# Editing a nanobody against D-alanyl carrier protein

The site on the D-alanyl carrier protein of Latilactobacillus sakei subsp. sakei posed a mixed chemical problem. Its helices presented methionine, valine and leucine alongside amides and acids, so a binder had to cover greasy side chains without stranding polar ones.

Target sequence: MDVENTVVEILADLTGNDDIKDDMDMDLFETGTLDSMATVQLLLELQGQLDIDVPVSEFDRNEWATPNKIIAKAKELQ

Starting nanobody: QVQLVESGGGLVQAGGSLRLSCAASGRNWETKFDGWFRQAPGKERDIVAAIIPRTGATYYADSVKGRFTISRDNAKNTVYLQMNSLKPEDTAVYYCNAQVRDIIRNIKIESWGQGTQVTVSS

Backbone model:
């Protein structure tokens, strides 16, 4: 399973922004790119596509703030 | 382009059950996310449950875990919310939400239903 490509595709779909891959260190929360509904969608897509189970209540913005951080966390939890 | 119609609301005694439906109509779109939200008088609209149609992954707010079940009939493009062990606190207008991809234009569209009233009497 290609975690990097899967996370990028999930984020592009959630944000409507195909340019996610051009700034993998962009802070998704500070830019308003992710909100609380999109966060639920992100975690559900990670669960369904990568079999990663992170409860929404345990979500930590600092650990999940950028595409690169999300990829790193996803690889750790796989 | 996609139209959502909720049904199944009504008046029910505490401890009772209701099943809400949200039927999606239209063509040339693919549903990426279905959600149920509710809004009680004087309160914000809150997420209740969600499902990802492709994978079946689900989310439930803590206040409804174990009592509510979200499900989807992909052939009918209809999402359901089974509400058991209802409490007066569940009284609200319930709205369905869908995030869809317009297959022709390849754009993301959000749609909301008009809402259905659920009233739980003590």
């Amino acid at each position: 399973m290609d975690v990097e490509n899967t996370v990028v595709e999930i984020l592009a779909d959630l944000t409507g922004n195909d340019d996610i891959k051009d700034d993998m260190d962009m802070d998704l929360f500070e830019t308003g790119t992710l909100d609380s509904m999109a966060t639920v969608q992100l975690l559900l897509e990670l669960q369904g596509q990568l079999d990663i189970d992170v409860p929404v209540s345990e979500f930590d913005r600092n650990e999940w703030a950028t595409p690169n951080k999300i990829i790193a966390k996803a690889k750790e939890l796989q | 382009q996609v139209q959502l119609v909720e049904s199944g609301g009504g008046l029910v005694q505490a401890g009772g059950s209701l099943r809400l439906s949200c039927a999606a109509s239209g063509r040339n779109w693919e549903t990426k996310f279905d959600g149920w939200f509710r809004q009680a008088p004087g309160k914000e609209r809150d997420i209740v449950a969600a499902i990802i149609p492709r994978t079946g992954a689900t989310y439930y707010a803590d206040s409804v875990k174990g009592r509510f079940t979200i499900s989807r009939d992909n052939a009918k493009n209809t999402v359901y919310l089974q509400m058991n062990s209802l409490k007066p606190e569940d009284t609200a207008v319930y709205y369905c939400n869908a995030q869809v991809r317009d297959i022709i234009r390849n754009i993301k569209i959000e749609s909301w239903g008009q809402g259905t009233q659920v009233t739980v009497s003590s």

The binding effects and structures described here are model predictions, not experimental findings. Numbering runs sequentially along each chain, and CDR1 to CDR3 are the nanobody's binding loops. Each design edited the incumbent, the best nanobody up to that point.

## Lysine 32 to asparagine, alanine 57 to asparagine, tyrosine 59 to tryptophan, lysine 108 to valine

With the starting nanobody as the baseline, these edits lowered predicted affinity. In CDR2, Ala57 had rested on target Leu44, and Tyr59 on target Val40, Leu44 and Val56. CDR3's Lys108 had hydrogen-bonded to the target backbone at Asp13 and Leu14. The variant had no reliable pose, leaving the cause open.

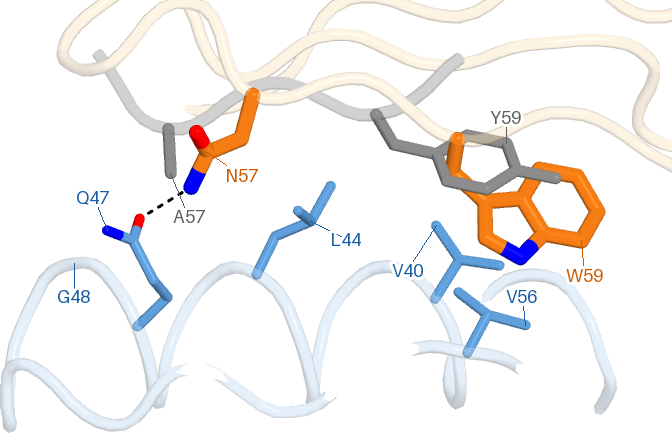
Tyrosine 59 to tryptophan and alanine 57 to asparagine near target Val40, Leu44 and Val56, with old side chains gray, new ones orange and target residues blue. In every panel, a dashed line is a polar contact in that particular model; a bond that most other predictions lack is treated as absent in the text.

## Threonine 55 to phenylalanine, alanine 57 to glutamate

This variant was predicted to associate about as readily as the incumbent, which stayed. Both larger CDR2 side chains reached further: Phe55 added target Gln49 to Gly48, and Glu57 added target Gln47 to Leu44. Touching these polar neighbors apparently offered little net benefit.

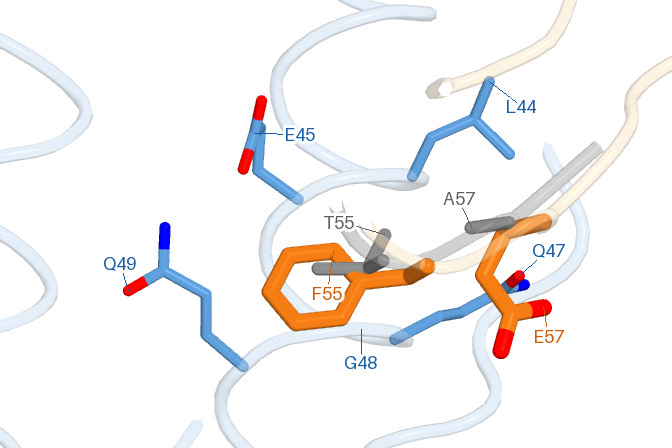
Alanine 57 to glutamate and threonine 55 to phenylalanine near target Leu44, Gln47, Gly48 and Gln49.

## Phenylalanine 33 to tyrosine, glutamine 99 to tyrosine

The takeaway was that predicted binding deteriorated. CDR1's Phe33 had packed against target Met37 and Gln41, which CDR3's Gln99 only grazed. Two tyrosines might have crowded this shared spot, but the model could not place the variant dependably.

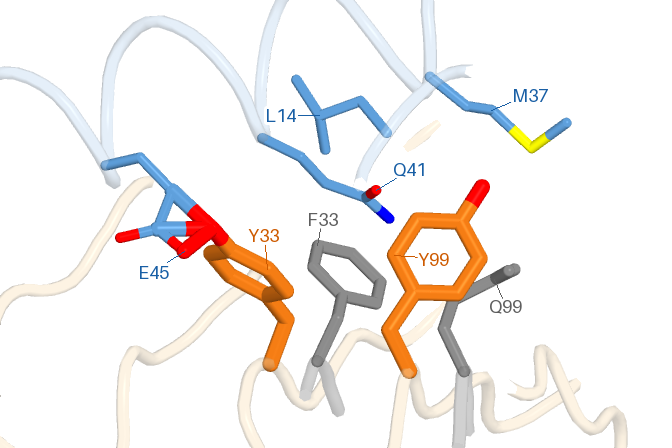
Phenylalanine 33 to tyrosine and glutamine 99 to tyrosine near target Met37 and Gln41.

## Lysine 32 to phenylalanine, phenylalanine 33 to isoleucine

The modelled interaction was essentially unaffected, and the incumbent stayed. Ile33 still covered target Met37 and Gln41, so no ring seemed necessary there, while Phe32, like the lysine, only brushed the target. The pose shifted: binder Arg54 gained a salt bridge to target Glu45, Thr55 left target Gly48, and Glu110 approached the like-charged target Asp35. These changes may have cancelled.

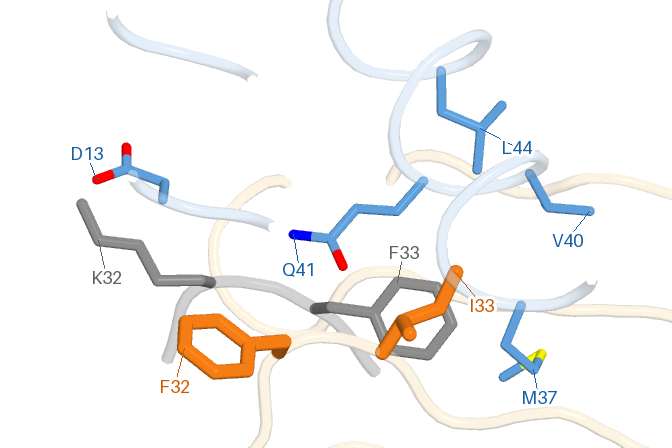
Phenylalanine 33 to isoleucine and lysine 32 to phenylalanine near target Asp13, Met37 and Gln41.

## Glutamine 99 to leucine, lysine 108 to tyrosine

There was reason to expect weaker binding from this CDR3 pair. Leucine could offer target Gln41 no side-chain hydrogen bond, and tyrosine replaced the amine that had bonded to the target backbone. With the pose unresolved, neither could be blamed.

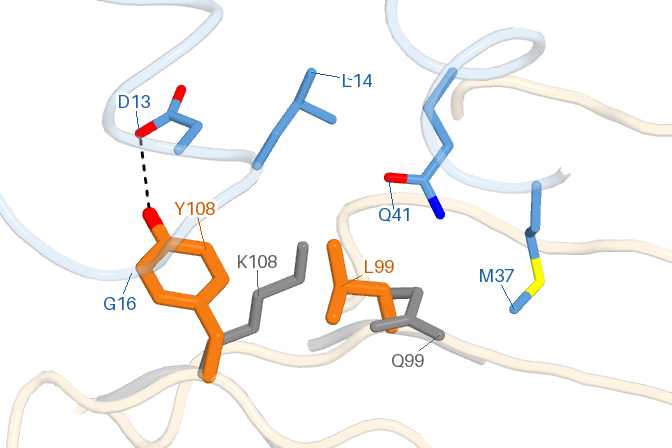
Lysine 108 to tyrosine and glutamine 99 to leucine near target Asp13, Leu14 and Gln41.

## Lysine 32 to arginine, isoleucine 52 to tyrosine, tyrosine 59 to arginine, asparagine 97 to tyrosine

Against the incumbent, these edits lowered predicted affinity sharply. CDR2's Ile52 had lain against target Leu44 and Glu45, while CDR3's Asn97 skimmed target Met37. No trustworthy pose emerged, though a charge at 59 plausibly suited the nonpolar patch beneath it poorly.

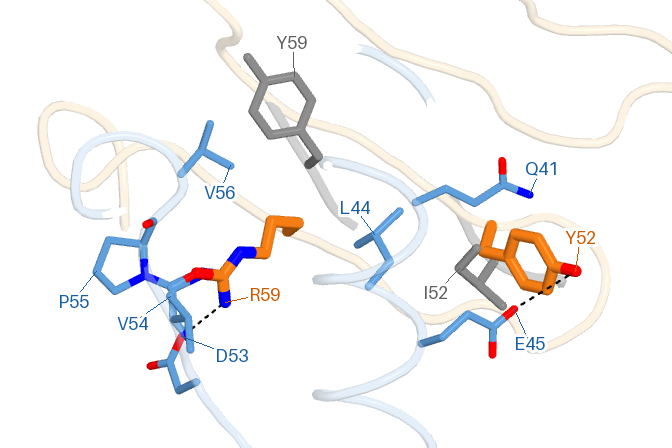
Tyrosine 59 to arginine and isoleucine 52 to tyrosine near target Leu44, Glu45 and Val56.

## Phenylalanine 33 to tyrosine, alanine 50 to tyrosine, tyrosine 59 to glutamine, arginine 101 to glutamine

This variant was predicted to associate less readily than the incumbent. It gave up the Tyr59 ring and CDR3's salt bridge from Arg101 to target Asp13, while adding bulk at CDR2's position 50, beside target Leu44. Its placement was too uncertain to separate these effects.

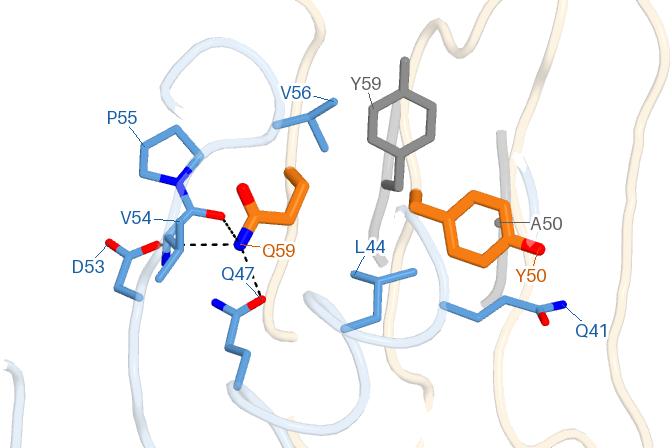
Tyrosine 59 to glutamine and alanine 50 to tyrosine near target Gln41, Leu44 and Val56.

## Lysine 32 to tyrosine, alanine 50 to tryptophan, alanine 57 to leucine, glutamate 110 to methionine

Here, computed binding deteriorated. Apart from Ala57, the replaced residues had made only glancing contact, CDR3's Glu110 with target Met37. Tryptophan may have been too large for position 50, but no convincing pose was available to check.

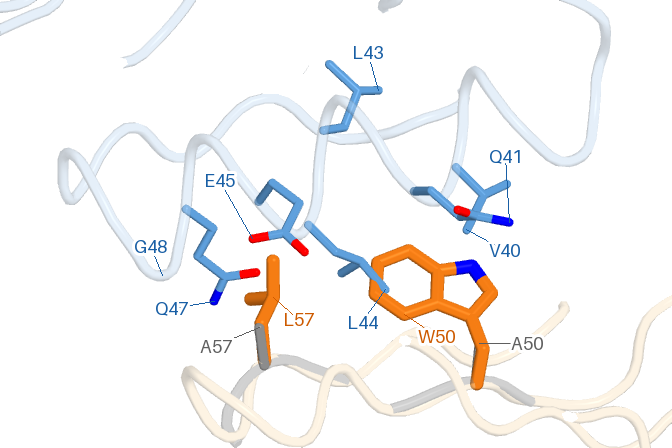
Alanine 50 to tryptophan and alanine 57 to leucine, overlaid on the incumbent's pose near target Val40, Leu44 and Gln47.

## Phenylalanine 33 to isoleucine, threonine 58 to phenylalanine, tyrosine 59 to aspartate, glutamate 110 to isoleucine

The modelled interaction suffered badly, and the pose was undetermined. Ile33 had been tolerated before, and CDR2's Thr58 had hardly reached the target. Aspartate at 59 was a reasonable suspect, since a short, charged side chain makes poor cover for valine and leucine.

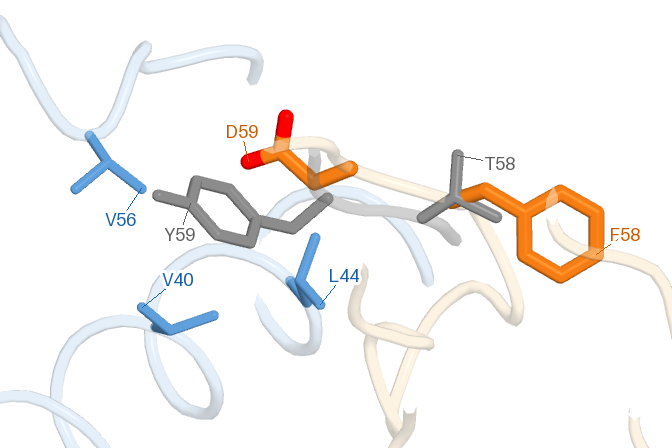
Tyrosine 59 to aspartate and threonine 58 to phenylalanine, overlaid on the incumbent's pose near target Val40, Leu44 and Val56.

## Isoleucine 52 to serine, threonine 58 to aspartate, arginine 101 to serine, lysine 108 to asparagine

These edits were expected to weaken binding. They stripped hydrophobic bulk from beside target Leu44, removed both positive residues engaging target Asp13, and added an acid against an acidic protein. Any could have mattered, as the model settled on no clear arrangement.

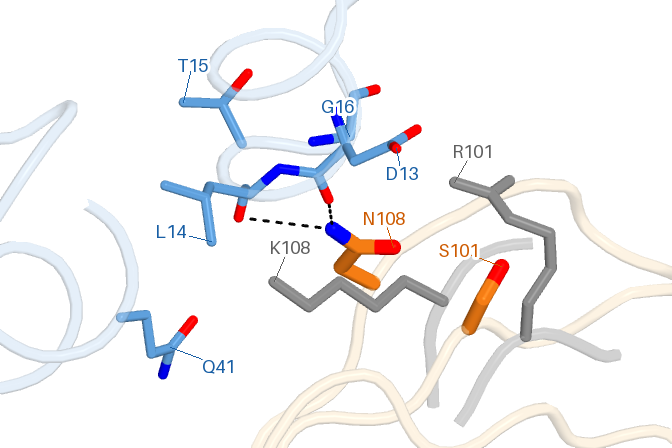
Lysine 108 to asparagine and arginine 101 to serine near target Asp13, Leu14 and Thr15.

## Lysine 32 to asparagine, threonine 55 to asparagine

Relative to the incumbent, this pair lowered predicted affinity and left the pose in doubt. Lys32 had only grazed target Asp13 and Glu45, and Thr55 had leaned on target Gly48. Such light contacts did not explain the loss.

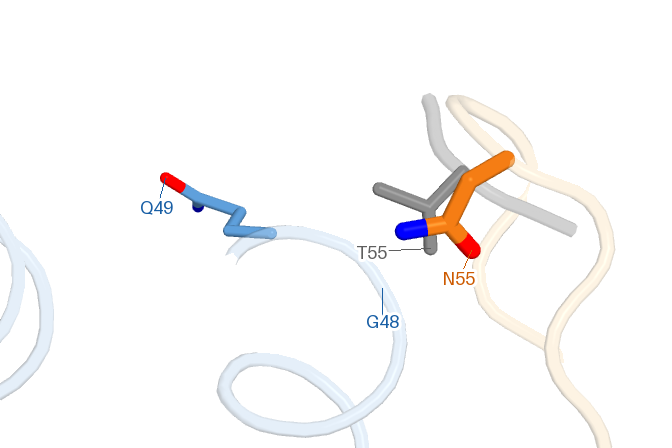
Threonine 55 to asparagine near target Gly48 and Gln49.

## Phenylalanine 33 to threonine, isoleucine 52 to aspartate, glutamine 99 to tyrosine, lysine 108 to phenylalanine

This variant was computed to associate less readily, with no dependable pose. Threonine offered target Met37 less nonpolar surface, and aspartate put negative charge where Ile52 had met target Glu45. Both were plausible costs, though inseparable from the CDR3 edits.

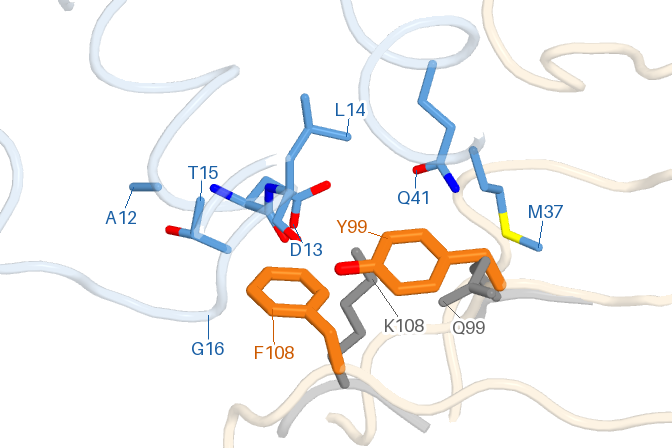
Lysine 108 to phenylalanine and glutamine 99 to tyrosine, overlaid on the incumbent's pose near target Leu14, Thr15 and Gln41.

## Lysine 32 to arginine, phenylalanine 33 to glycine, tyrosine 59 to threonine, glutamine 99 to asparagine

The upshot was poorer predicted binding. Shrinking positions 33 and 59 presumably uncovered target Met37, Val40 and Leu44, although the complex was too uncertain to confirm it.

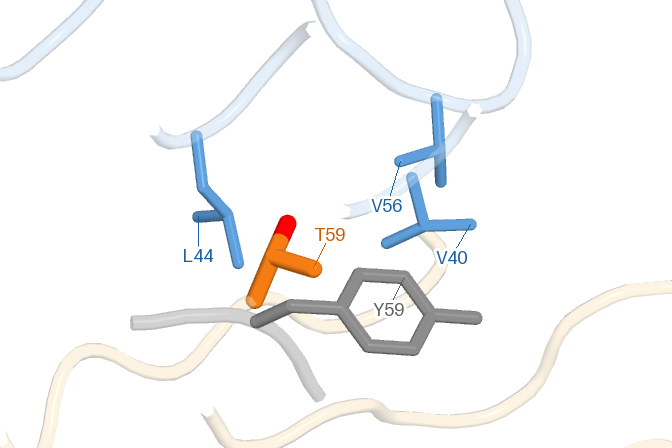
Tyrosine 59 to threonine near target Val40, Leu44 and Val56.

## Phenylalanine 33 to isoleucine, alanine 57 to leucine, glutamine 99 to arginine, lysine 108 to isoleucine

The modelled interaction benefited greatly, and this design became the incumbent. Where glutamine had barely reached, Arg99 packed along target Met37 and Ala38 and hydrogen-bonded to target Gln41 and the Leu14 backbone. Arginine's long stem and hydrogen-donating tip seemed well matched to that mixed surface.

Ile33 added target Val40 to its contacts, Leu57 spanned target Leu44 and Gln47, and Ile108 traded lysine's backbone bonds for packing on target Thr15. Binder Lys32 gained a salt bridge to target Asp13, while Thr55 left target Gly48 and Glu110 neared target Asp35. Ile33 and Leu57 had appeared in designs that brought no gain, which pointed toward CDR3 or the combination, but no edit was isolated.

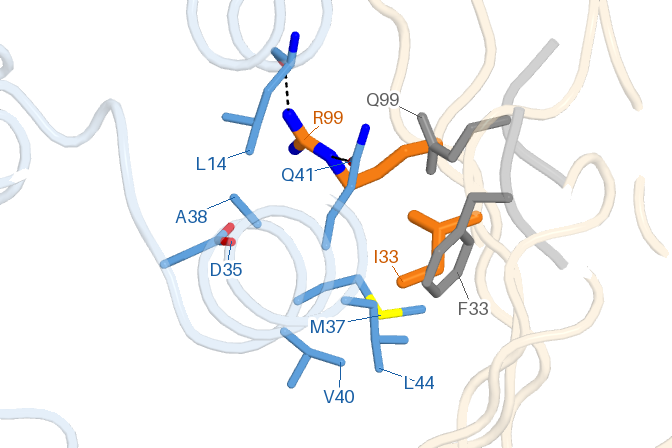
Glutamine 99 to arginine and phenylalanine 33 to isoleucine near target Leu14, Met37, Val40 and Gln41.

## Glycine 35 to phenylalanine, arginine 54 to phenylalanine

There was reason to expect weaker binding than the new incumbent's. CDR1's Phe35 reached target Met37 and Val40, but binder Ile33 lost the former and framework Ile47 the latter, suggesting displacement. In CDR2, Phe54 gave up the salt bridge to target Glu45 and found no lasting contact. Relief of the Glu110 charge conflict did not compensate.

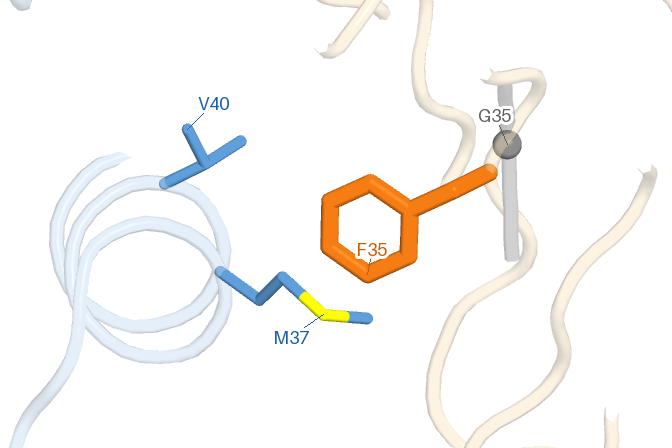
Glycine 35 to phenylalanine near target Met37 and Val40.

## Threonine 31 to isoleucine, isoleucine 52 to leucine

With the incumbent as the baseline, these edits raised predicted affinity, and both were carried forward. Ile52 had by now been touching only target Leu44, whereas Leu52 also reached target Glu45. Leucine's different branching may have fitted the helix better. CDR1's position 31 made no steady contact either way, though an indirect contribution remained possible.

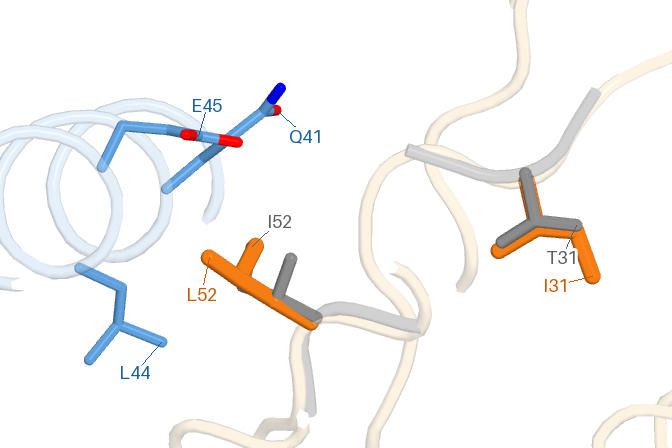
Isoleucine 52 to leucine and threonine 31 to isoleucine, with target Gln41, Leu44 and Glu45.

## Glutamate 30 to arginine, aspartate 102 to asparagine

This variant was predicted to associate less readily than the incumbent. Neither position, in CDR1 and CDR3 respectively, held a target contact before or after, so contacts offered no explanation. Making the binder more positive was evidently not enough, even against an acidic target.

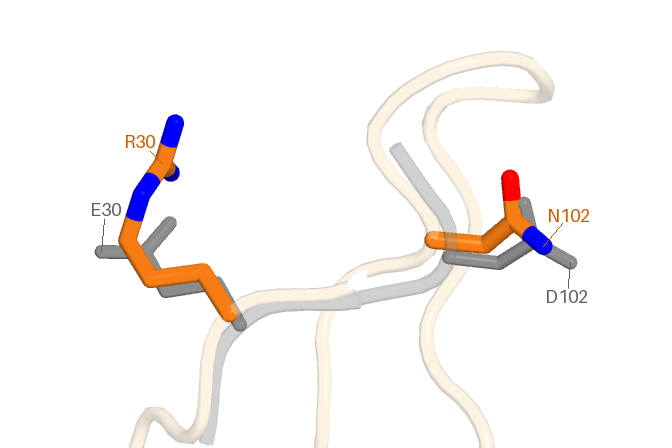
Glutamate 30 to arginine and aspartate 102 to asparagine, with no target residue close enough to draw.

## Threonine 58 to glutamate, tyrosine 59 to leucine, asparagine 97 to valine, arginine 99 to serine

The takeaway was that computed binding deteriorated. Leu59 kept tyrosine's partners and added target Leu43, Val97 stayed on target Met37, and Glu58 remained peripheral. Ser99, however, was too short to keep arginine's hydrogen bonds and packing, probably the main cost. Binder Ala50 and Leu57 also lost contacts, while Phe37 and Glu110 gained some.

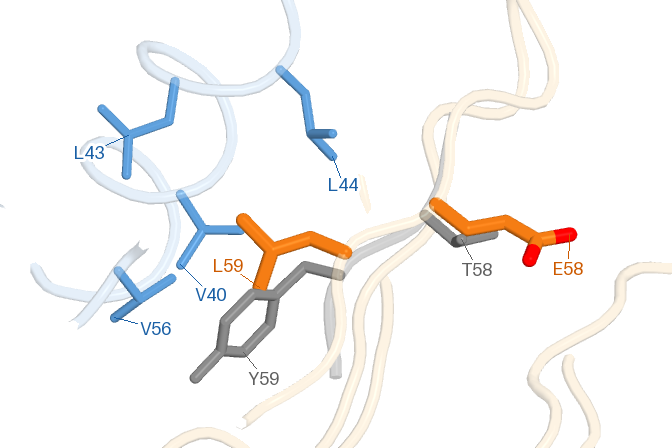
Tyrosine 59 to leucine and threonine 58 to glutamate near target Val40, Leu43, Leu44 and Val56.

## Arginine 54 to proline, isoleucine 108 to valine

The modelled interaction suffered. Val108 still rested on target Thr15, but Pro54 could not bridge to target Glu45, and binder Tyr59 slipped off target Leu44. Both designs replacing Arg54 had fallen behind, suggesting that its salt bridge mattered, though proline might also have distorted CDR2.

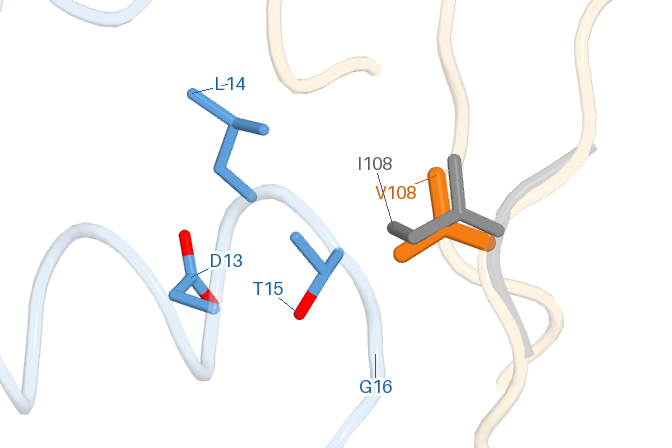
Isoleucine 108 to valine near target Leu14, Thr15 and Gly16.

## What the predictions favored

The best design carried Ile31, Ile33, Leu52, Leu57, Arg99 and Ile108. Its predicted binding was far better than the starting nanobody's, and its interface was modelled with confidence.

Final sequence: QVQLVESGGGLVQAGGSLRLSCAASGRNWEIKIDGWFRQAPGKERDIVAAILPRTGLTYYADSVKGRFTISRDNAKNTVYLQMNSLKPEDTAVYYCNARVRDIIRNIIIESWGQGTQVTVSS

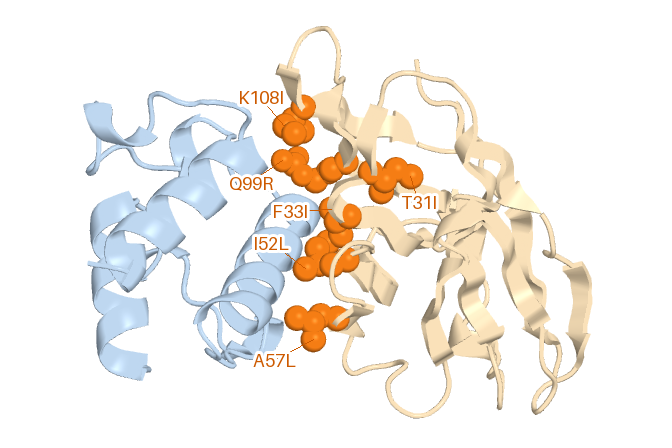
The whole final complex, with the target pale blue, the binder pale orange and side chains that differ from the start as orange spheres.

The predictions favored nonpolar cover for target Met37, Val40, Leu44 and Val56, supplied by binder Ile33, Leu52, Leu57 and Tyr59, with support from Ala50 and framework Phe37 and Ile47. Binder Ile108 covered target Thr15. Around this core they favored long, positive side chains with specific partners: Arg99 for target Gln41 and the Leu14 backbone, Lys32 for target Asp13, and Arg54 for target Glu45. Binder Glu110 remained close to target Asp35, an unresolved charge conflict.

Because edits always came in groups, the cautions were inferences. The predictions argued against charged or small polar residues at binder positions 52 and 59, aromatic bulk at 35, 50 and 99, shrinking 33 to glycine or threonine, and giving up either Arg54 or Arg99.